The target was a YkuS family protein from a Bacillota bacterium.

Target sequence: MKGIIAVSDSLSDYRDMLEEEGYEVVSLEEGLDIADAVLISGMDRDHSGISAIDTEVPVLDVTGRRPDEVLRTLEERLELL

Starting antibody Fv, numbered sequentially along each chain: VH: QVQLVQSGAEVKKPGSSVKVSCKASGYTFTGYAIHWVRQAPGQGLEWMGWINSSRGTTQYNEKFKGRVTITADKSTSTAYMELSSLRSEDTAVYYCARRTRDLRYWGQGTTVTVSS VL: DIQMTQSPSSLSASVGDRVTITCKASQNIDNLLAWYQQKPGKAPKSLISSASNLQSGVPSRFSGSGSGTDFTLTISSLQPEDFATYFCQQRSGLRYTFGQGTKVEIK

In silico complex, binder last:
Amino acid sequence: MKGIIAVSDSLSDYRDMLEEEGYEVVSLEEGLDIADAVLISGMDRDHSGISAIDTEVPVLDVTGRRPDEVLRTLEERLELL
Amino acid sequence: QVQLVQSGAEVKKPGSSVKVSCKASGYTFTGYAIHWVRQAPGQGLEWMGWINSSRGTTQYNEKFKGRVTITADKSTSTAYMELSSLRSEDTAVYYCARRTRDLRYWGQGTTVTVSS
Amino acid sequence: DIQMTQSPSSLSASVGDRVTITCKASQNIDNLLAWYQQKPGKAPKSLISSASNLQSGVPSRFSGSGSGTDFTLTISSLQPEDFATYFCQQRSGLRYTFGQGTKVEIK
Repeated sequence: MKGIIAVSDSLSDYRDMLEEEGYEVVSLEEGLDIADAVLISGMDRDHSGISAIDTEVPVLDVTGRRPDEVLRTLEERLELL
Repeated sequence: QVQLVQSGAEVKKPGSSVKVSCKASGYTFTGYAIHWVRQAPGQGLEWMGWINSSRGTTQYNEKFKGRVTITADKSTSTAYMELSSLRSEDTAVYYCARRTRDLRYWGQGTTVTVSS
Repeated sequence: DIQMTQSPSSLSASVGDRVTITCKASQNIDNLLAWYQQKPGKAPKSLISSASNLQSGVPSRFSGSGSGTDFTLTISSLQPEDFATYFCQQRSGLRYTFGQGTKVEIK
């Protein structure tokens, strides 16, 4: 298992890809405190910027990005490459 | 190239405070949290807390809550740990560390000696 | 708080020996455990994350296993540079705790 990724419920397409790539996927509501990184979209924001999510780990906004690009960025941020 | 450079050794009297700095370079400071870990002479590692360097929010080990304050200055890419009401058992090496999945990058450590 | 208990506290071994260090959590922490190596006067060095994921640049003689409450660090053939103190560390939840350490000494 490469790491634990907290994913917004609205990003269901990312769950299957991340699990296939060897990640464990958790929800934002239940898994922020154990996650290694967080994926959100701009539509998930509650009028607050990405800084509204209180966590020690990287938070990536996937808005307008392809899943393969997001995966590469994630792996760079987690220093898995 | 990730580097964490800490301030120099300190000798303190009981009841005083100490503030240790940790200057980060080689990465985007606001992209990762900074942790503080200490180690008393001949003993193990003790986690003190972390700070979200972007938001300034913190989590502390309950043992130190009320005595420890962790802060970050985004303009200088520097984190600080201040420990107040010092006691002799606070004599330790204090480390800052940056988490990726684990605490991969560590500062060189700052020796704080509390002697009466 | 989740307590981490390492065994043994210290051990003596010869170059080439297989060394096993165990770490037990006071409650289930899934695989949320890391291993660190520390030499005197130096900061800890990360060896293994998530119980079994070897960090880049760490020799393949190091391996980790376990999940839940029981974890093991193994050095398959001890080398002179492996004489150090080893710590496990959990991160299940908001708090981090370290084991008390295992000192590996030359026999």

All structures and binding outcomes here were computed predictions, and none was measured experimentally.

The first variant combined heavy-chain Arg99→Met with light-chain Tyr96→Arg. Arg99 had formed salt bridges with target Asp36 and Glu56 and hydrogen-bonded to the Ala35 backbone, while Tyr96 had hydrogen-bonded to Glu56. Predicted affinity was lower, and no reliable pose emerged. Methionine cannot pair with these acids, and the new arginine apparently did not compensate.

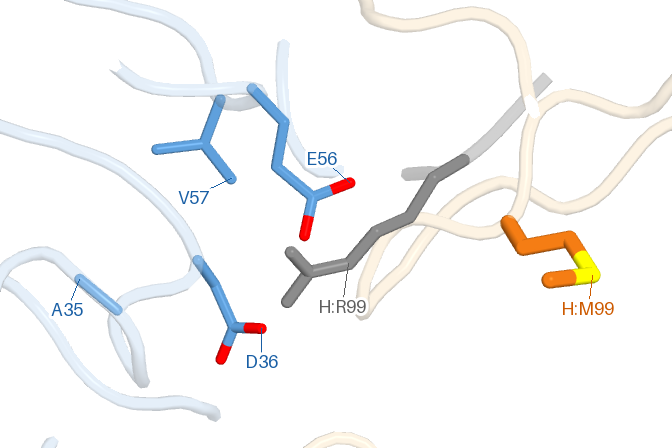
Heavy-chain Arg99→Met overlaid on the parent's pose near target Asp36 and Glu56, with the old side chain gray, the new one orange and target residues blue. Throughout, dashed lines are the polar contacts of just the one model drawn; some don't hold up in repeat predictions, and the text doesn't count them.

Heavy-chain Tyr32→Asp came with light-chain Leu94→Arg. The tyrosine had packed against target Pro58 and Arg77 and hydrogen-bonded to the latter; the leucine had rested on Asp33. Computed binding went down. The pose was uncertain, but offering complementary charges may not have made up for losing the ring's packing.

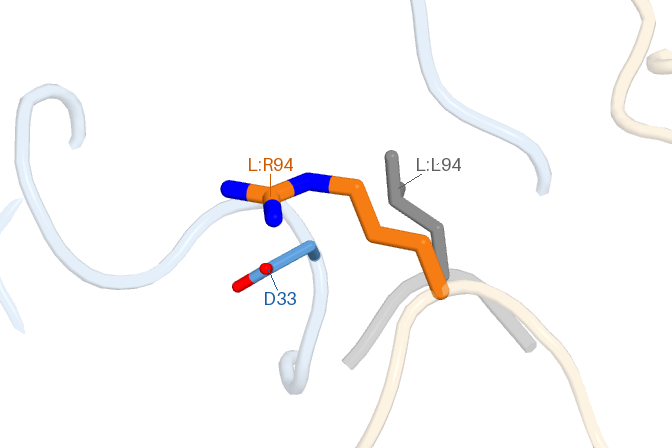
Light-chain Leu94→Arg overlaid on the parent's pose beside target Asp33.

Heavy-chain Gly31→Ser/His35→Leu and light-chain Arg91→Lys altered residues that had bonded, respectively, to target Arg77, to Glu56, and to Asp36 and the Ile34 backbone. The set was predicted to be deleterious, with no dependable binding geometry. Leucine cannot replace histidine's hydrogen bond, and lysine keeps arginine's charge but may bridge separate partners less well.

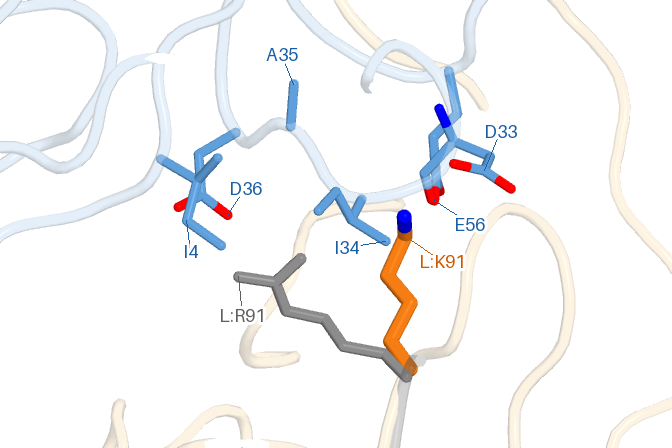
Light-chain Arg91→Lys overlaid on the parent's pose near target Ile34 and Asp36.

Heavy-chain Arg98→Ser/Thr100→Ile changed CDR-H3, where the arginine had formed a salt bridge with target Glu79 and the threonine had hydrogen-bonded to it while touching Leu78. Predicted affinity decreased. The new contacts could not be established, though removing both a charge and threonine's hydroxyl plausibly left Glu79 short of partners.

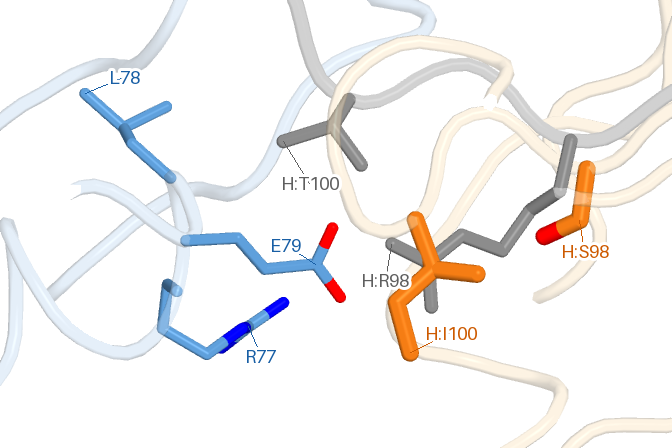
Heavy-chain Arg98→Ser/Thr100→Ile overlaid on the parent's pose near target Leu78 and Glu79.

Next came heavy-chain Tyr105→Leu and light-chain Gly93→His/Tyr96→Ser. Tyr105 had packed against and hydrogen-bonded to target Glu79, Tyr96 had done likewise with Glu56, and Gly93 had grazed Asp33 and Ile34. The variant was predicted to destabilize the complex and could not be placed reliably. Leucine lacks tyrosine's hydroxyl and serine lacks its reach, so both glutamates may have lost support.

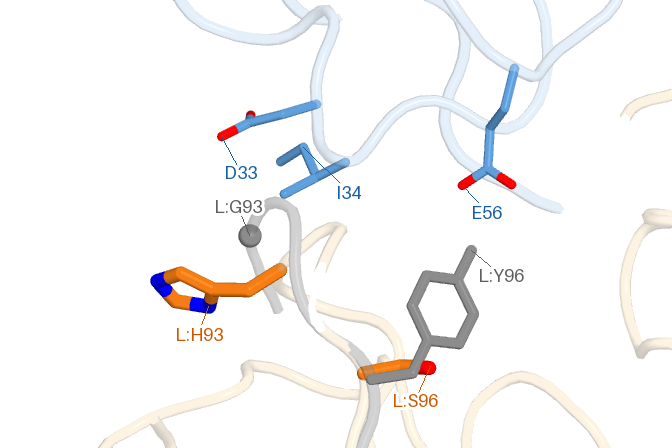
Light-chain Gly93→His/Tyr96→Ser overlaid on the parent's pose near target Asp33, Ile34 and Glu56.

Heavy-chain Thr100→His and light-chain Asn53→Phe replaced hydrogen-bond partners of target Glu79 and the Met1 backbone, respectively. Computed binding went down, and the pose was unresolved. Histidine may have fitted poorly in threonine's place, while phenylalanine's side chain offers no hydrogen bond.

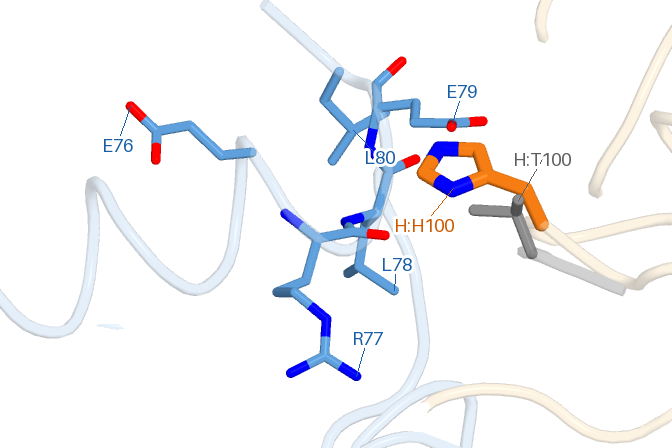
Heavy-chain Thr100→His overlaid on the parent's pose near target Leu78 and Glu79.

Heavy-chain Ala33→Arg was joined by light-chain Ser50→Met/Tyr96→Asn. Ala33 had lain against target Glu56, bonded backbone to backbone; Tyr96 had also held Glu56, and Ser50 had brushed Met1. Predicted affinity was lower. Without a trustworthy pose, crowding by arginine and loss of the tyrosine remained only possible explanations.

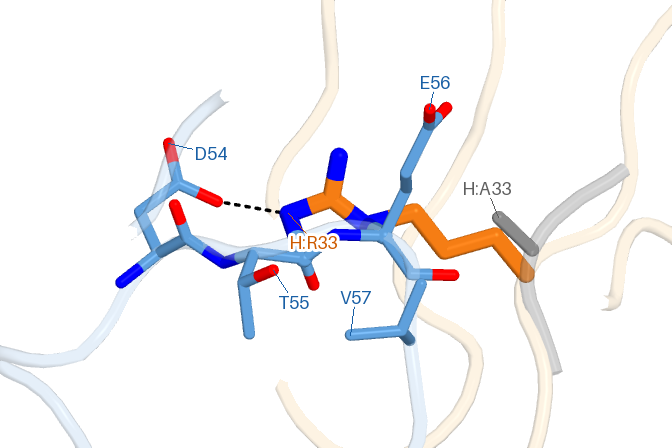
Heavy-chain Ala33→Arg near target Thr55 and Glu56.

Heavy-chain Ala33→Ser and light-chain Leu94→Gly revisited the alanine against target Glu56 and the leucine against target Asp33. Predicted affinity increased, and this variant became the parent. Ser33 hydrogen-bonded to both the backbone and side chain of Glu56, whereas Gly94 made only marginal contact with Asp33. A small polar group probably suited the tight site, although either mutation could have produced the gain.

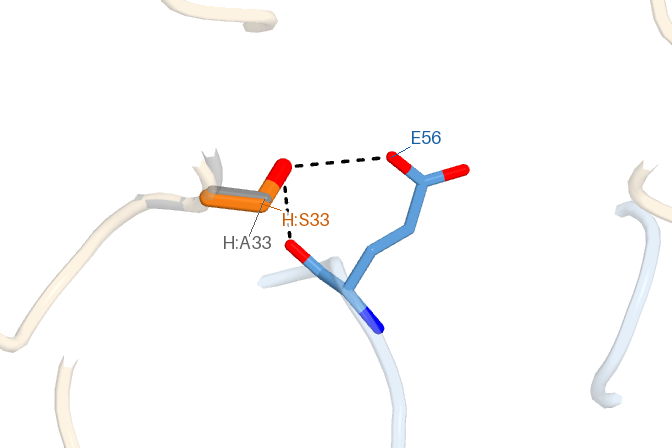
Heavy-chain Ala33→Ser beside target Glu56.

Heavy-chain Gly31→Asp/Arg101→Leu followed. Gly31 had bonded through its backbone to target Arg77; Arg101 had packed against Asp36, Leu78 and Leu80 and bonded to the Leu78 backbone. The pair was predicted to stabilize the complex and was carried forward. Asp31 kept the backbone bond and added packing on Arg77, while Leu101 gave up the hydrogen bond but retained the packing. An acid beside arginine and a hydrophobic residue among leucines were both plausible contributors.

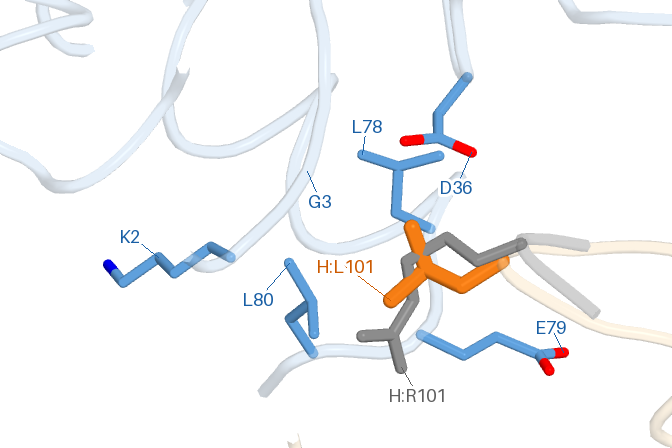
Heavy-chain Arg101→Leu near target Asp36, Leu78 and Leu80.

Heavy-chain Asp31→Asn/Ser33→Pro altered the CDR-H1 residues touching target Arg77 and hydrogen-bonding to the Glu56 backbone. Predicted affinity was much lower. Asn31 preserved the contacts without the charge. Pro33 still packed on Glu56 but lost the hydrogen bond, probably because proline has no donor. Heavy-chain Tyr105 also lost its bond to target Glu79.

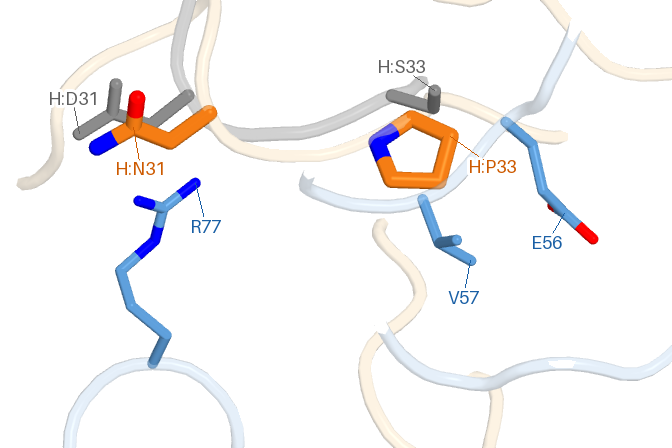
Heavy-chain Asp31→Asn/Ser33→Pro near target Glu56 and Arg77.

In heavy-chain Asp31→Phe/His35→Pro, the outgoing aspartate had contacted target Arg77 and the histidine had hydrogen-bonded to Glu56. Computed binding went down sharply, leaving no credible pose. Besides removing polar partners, the pair may have distorted the strand carrying position 35.

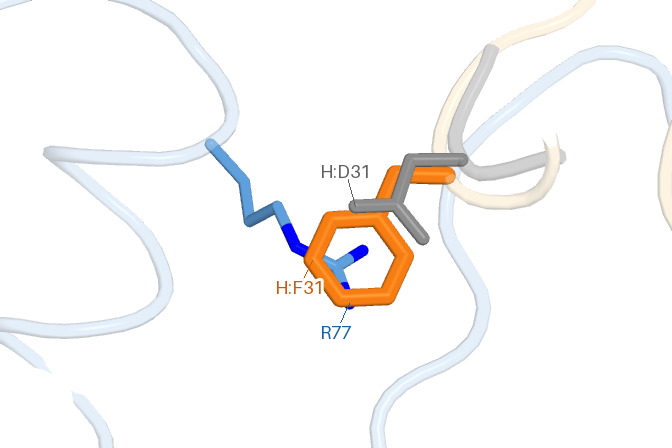
Heavy-chain Asp31→Phe beside target Arg77.

Heavy-chain His35→Asn/Arg98→Ile and light-chain Arg91→His replaced partners of target Glu56, Glu79 and Asp36, respectively. This was predicted to be strongly deleterious. The binding geometry was uncertain, but stripping positive charge from a paratope facing these acids was a likely cause.

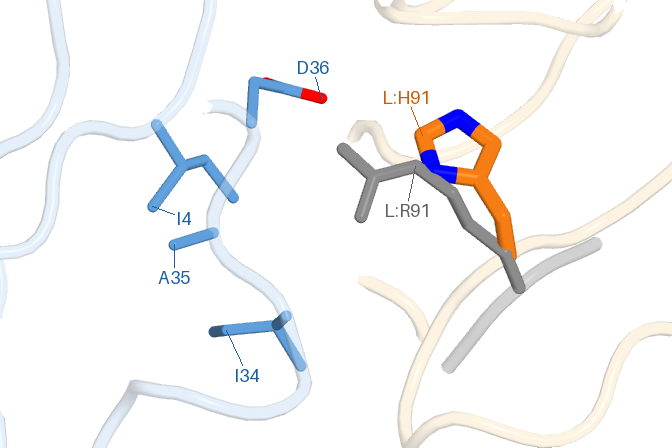
Light-chain Arg91→His overlaid on the parent's pose near target Ile34 and Asp36.

Heavy-chain Asp31→Asn/Tyr32→Pro was combined with light-chain Asn31→Asp. Both heavy-chain residues had packed against and hydrogen-bonded to target Arg77, while the light-chain asparagine had only skimmed Met1. Predicted affinity decreased greatly, and no pose could be trusted. Losing the acid and the ring together may have dismantled the grip on Arg77.

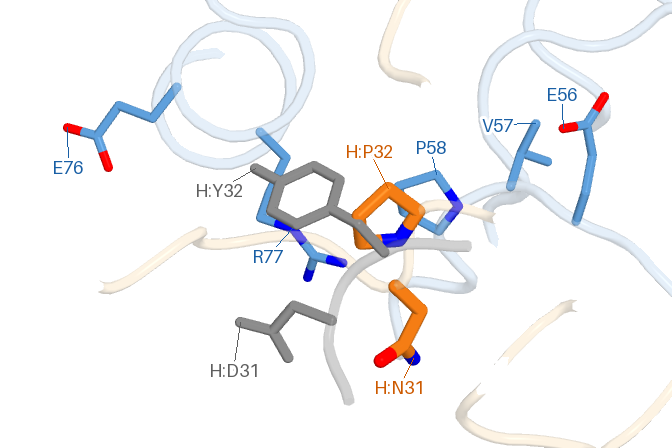
Heavy-chain Asp31→Asn/Tyr32→Pro overlaid on the parent's pose near target Pro58 and Arg77.

Heavy-chain Asp31→Pro and light-chain Gly93→Ala changed the aspartate on target Arg77 and the glycine grazing target Asp33 and Ile34. Computed binding went down. Pro31 packed on Pro58 and Arg77 without the backbone hydrogen bond, and Ala93 remained peripheral. Elsewhere, heavy-chain Thr57 lost its bond to target Asp54, and heavy-chain Leu101 lost contact with Leu80, suggesting that the interface had shifted.

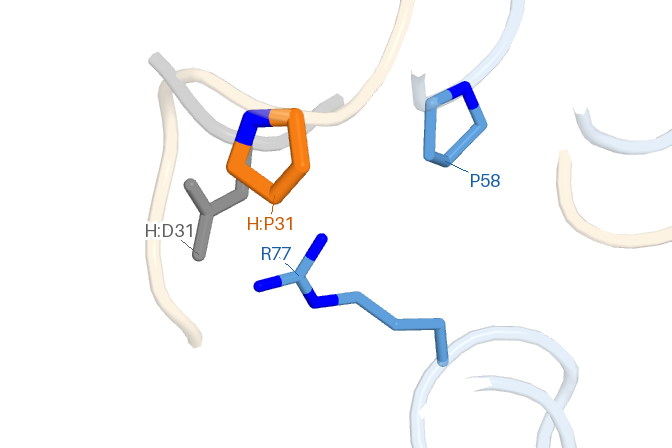
Heavy-chain Asp31→Pro near target Pro58 and Arg77.

Heavy-chain Arg98→Asn accompanied light-chain Gly94→Gln. Arg98 had paired with target Glu79, and in this parent Gly94 had bonded backbone to backbone with Asp33. The variant was predicted to destabilize the complex severely and had no well-defined pose. Asparagine cannot form the salt bridge, and glutamine may have disfavored a loop shape that glycine allowed.

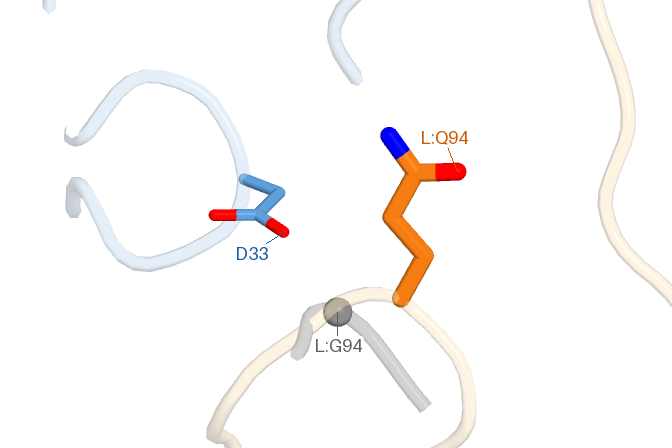
Light-chain Gly94→Gln overlaid on the parent's pose beside target Asp33.

Heavy-chain Arg55→Phe/Thr57→Asn came with light-chain Asn31→Ser. In CDR-H2, Arg55 had bonded to the backbone of target Ser51 and Ile53, and Thr57 to Asp54; Asn31 had lightly touched Met1. Predicted affinity was higher, and all three mutations were kept. Asn57 maintained the Asp54 bond and also reached the Thr55 backbone, which may have helped. Phe55 scarcely met Ser51 and Ser31 had no steady contact, so the contacts explained the gain only partly.

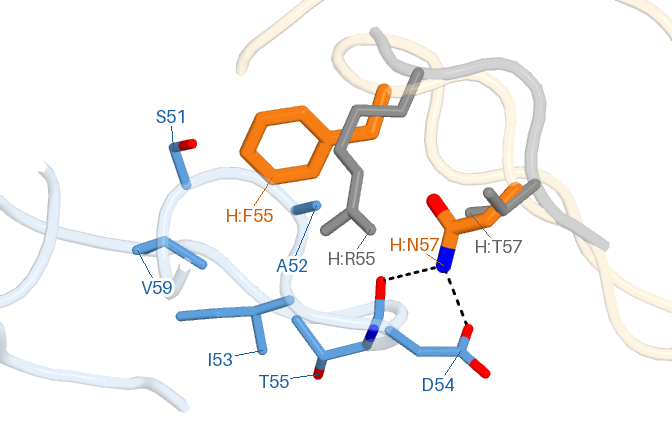
Heavy-chain Arg55→Phe/Thr57→Asn near target Ser51, Asp54 and Thr55.

That variant was the best overall, with a confidently modelled interface and predicted affinity far higher than at the start. It carried heavy-chain Gly31→Asp/Ala33→Ser/Arg55→Phe/Thr57→Asn/Arg101→Leu and light-chain Asn31→Ser/Leu94→Gly.

Final sequence: VH: QVQLVQSGAEVKKPGSSVKVSCKASGYTFTDYSIHWVRQAPGQGLEWMGWINSSFGNTQYNEKFKGRVTITADKSTSTAYMELSSLRSEDTAVYYCARRTLDLRYWGQGTTVTVSS VL: DIQMTQSPSSLSASVGDRVTITCKASQNIDSLLAWYQQKPGKAPKSLISSASNLQSGVPSRFSGSGSGTDFTLTISSLQPEDFATYFCQQRSGGRYTFGQGTKVEIK

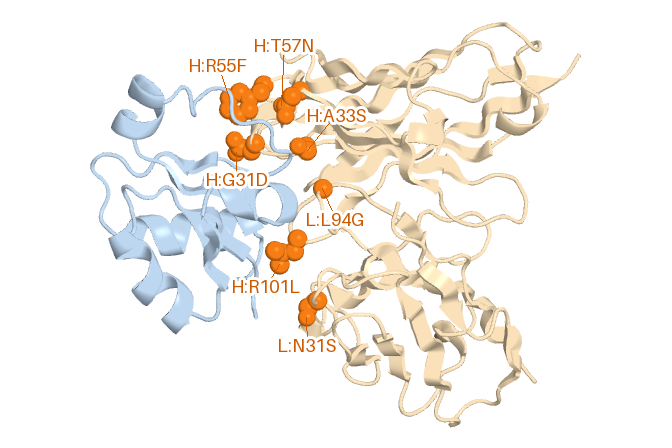
The final complex, with the target pale blue, the binder pale orange and side chains that differ from the start as orange spheres.

The predictions favored surrounding the target's acids with positive charges and hydrogen-bond donors. Target Glu56 was held by heavy-chain Ser33, His35, Trp50 and Arg99 and light-chain Tyr96; Asp36 by heavy-chain Arg99 and light-chain Arg91; and Glu79 by heavy-chain Arg98, Thr100, Arg104 and Tyr105. Target Arg77 suited an acid and an aromatic ring: heavy-chain Asp31, which formed a salt bridge in the final model, and Tyr32.

Around these anchors, the models favored heavy-chain leucine at 101 against target Leu78 and Leu80, heavy-chain asparagines at 52 and 57 along target Asp54 and Thr55, and light-chain glycine at 94. They disfavored replacing the acid-binding arginines, histidine or tyrosines, adding bulk at heavy-chain 33, and putting proline in or beside CDR-H1. Because every variant combined mutations, none of these preferences was isolated.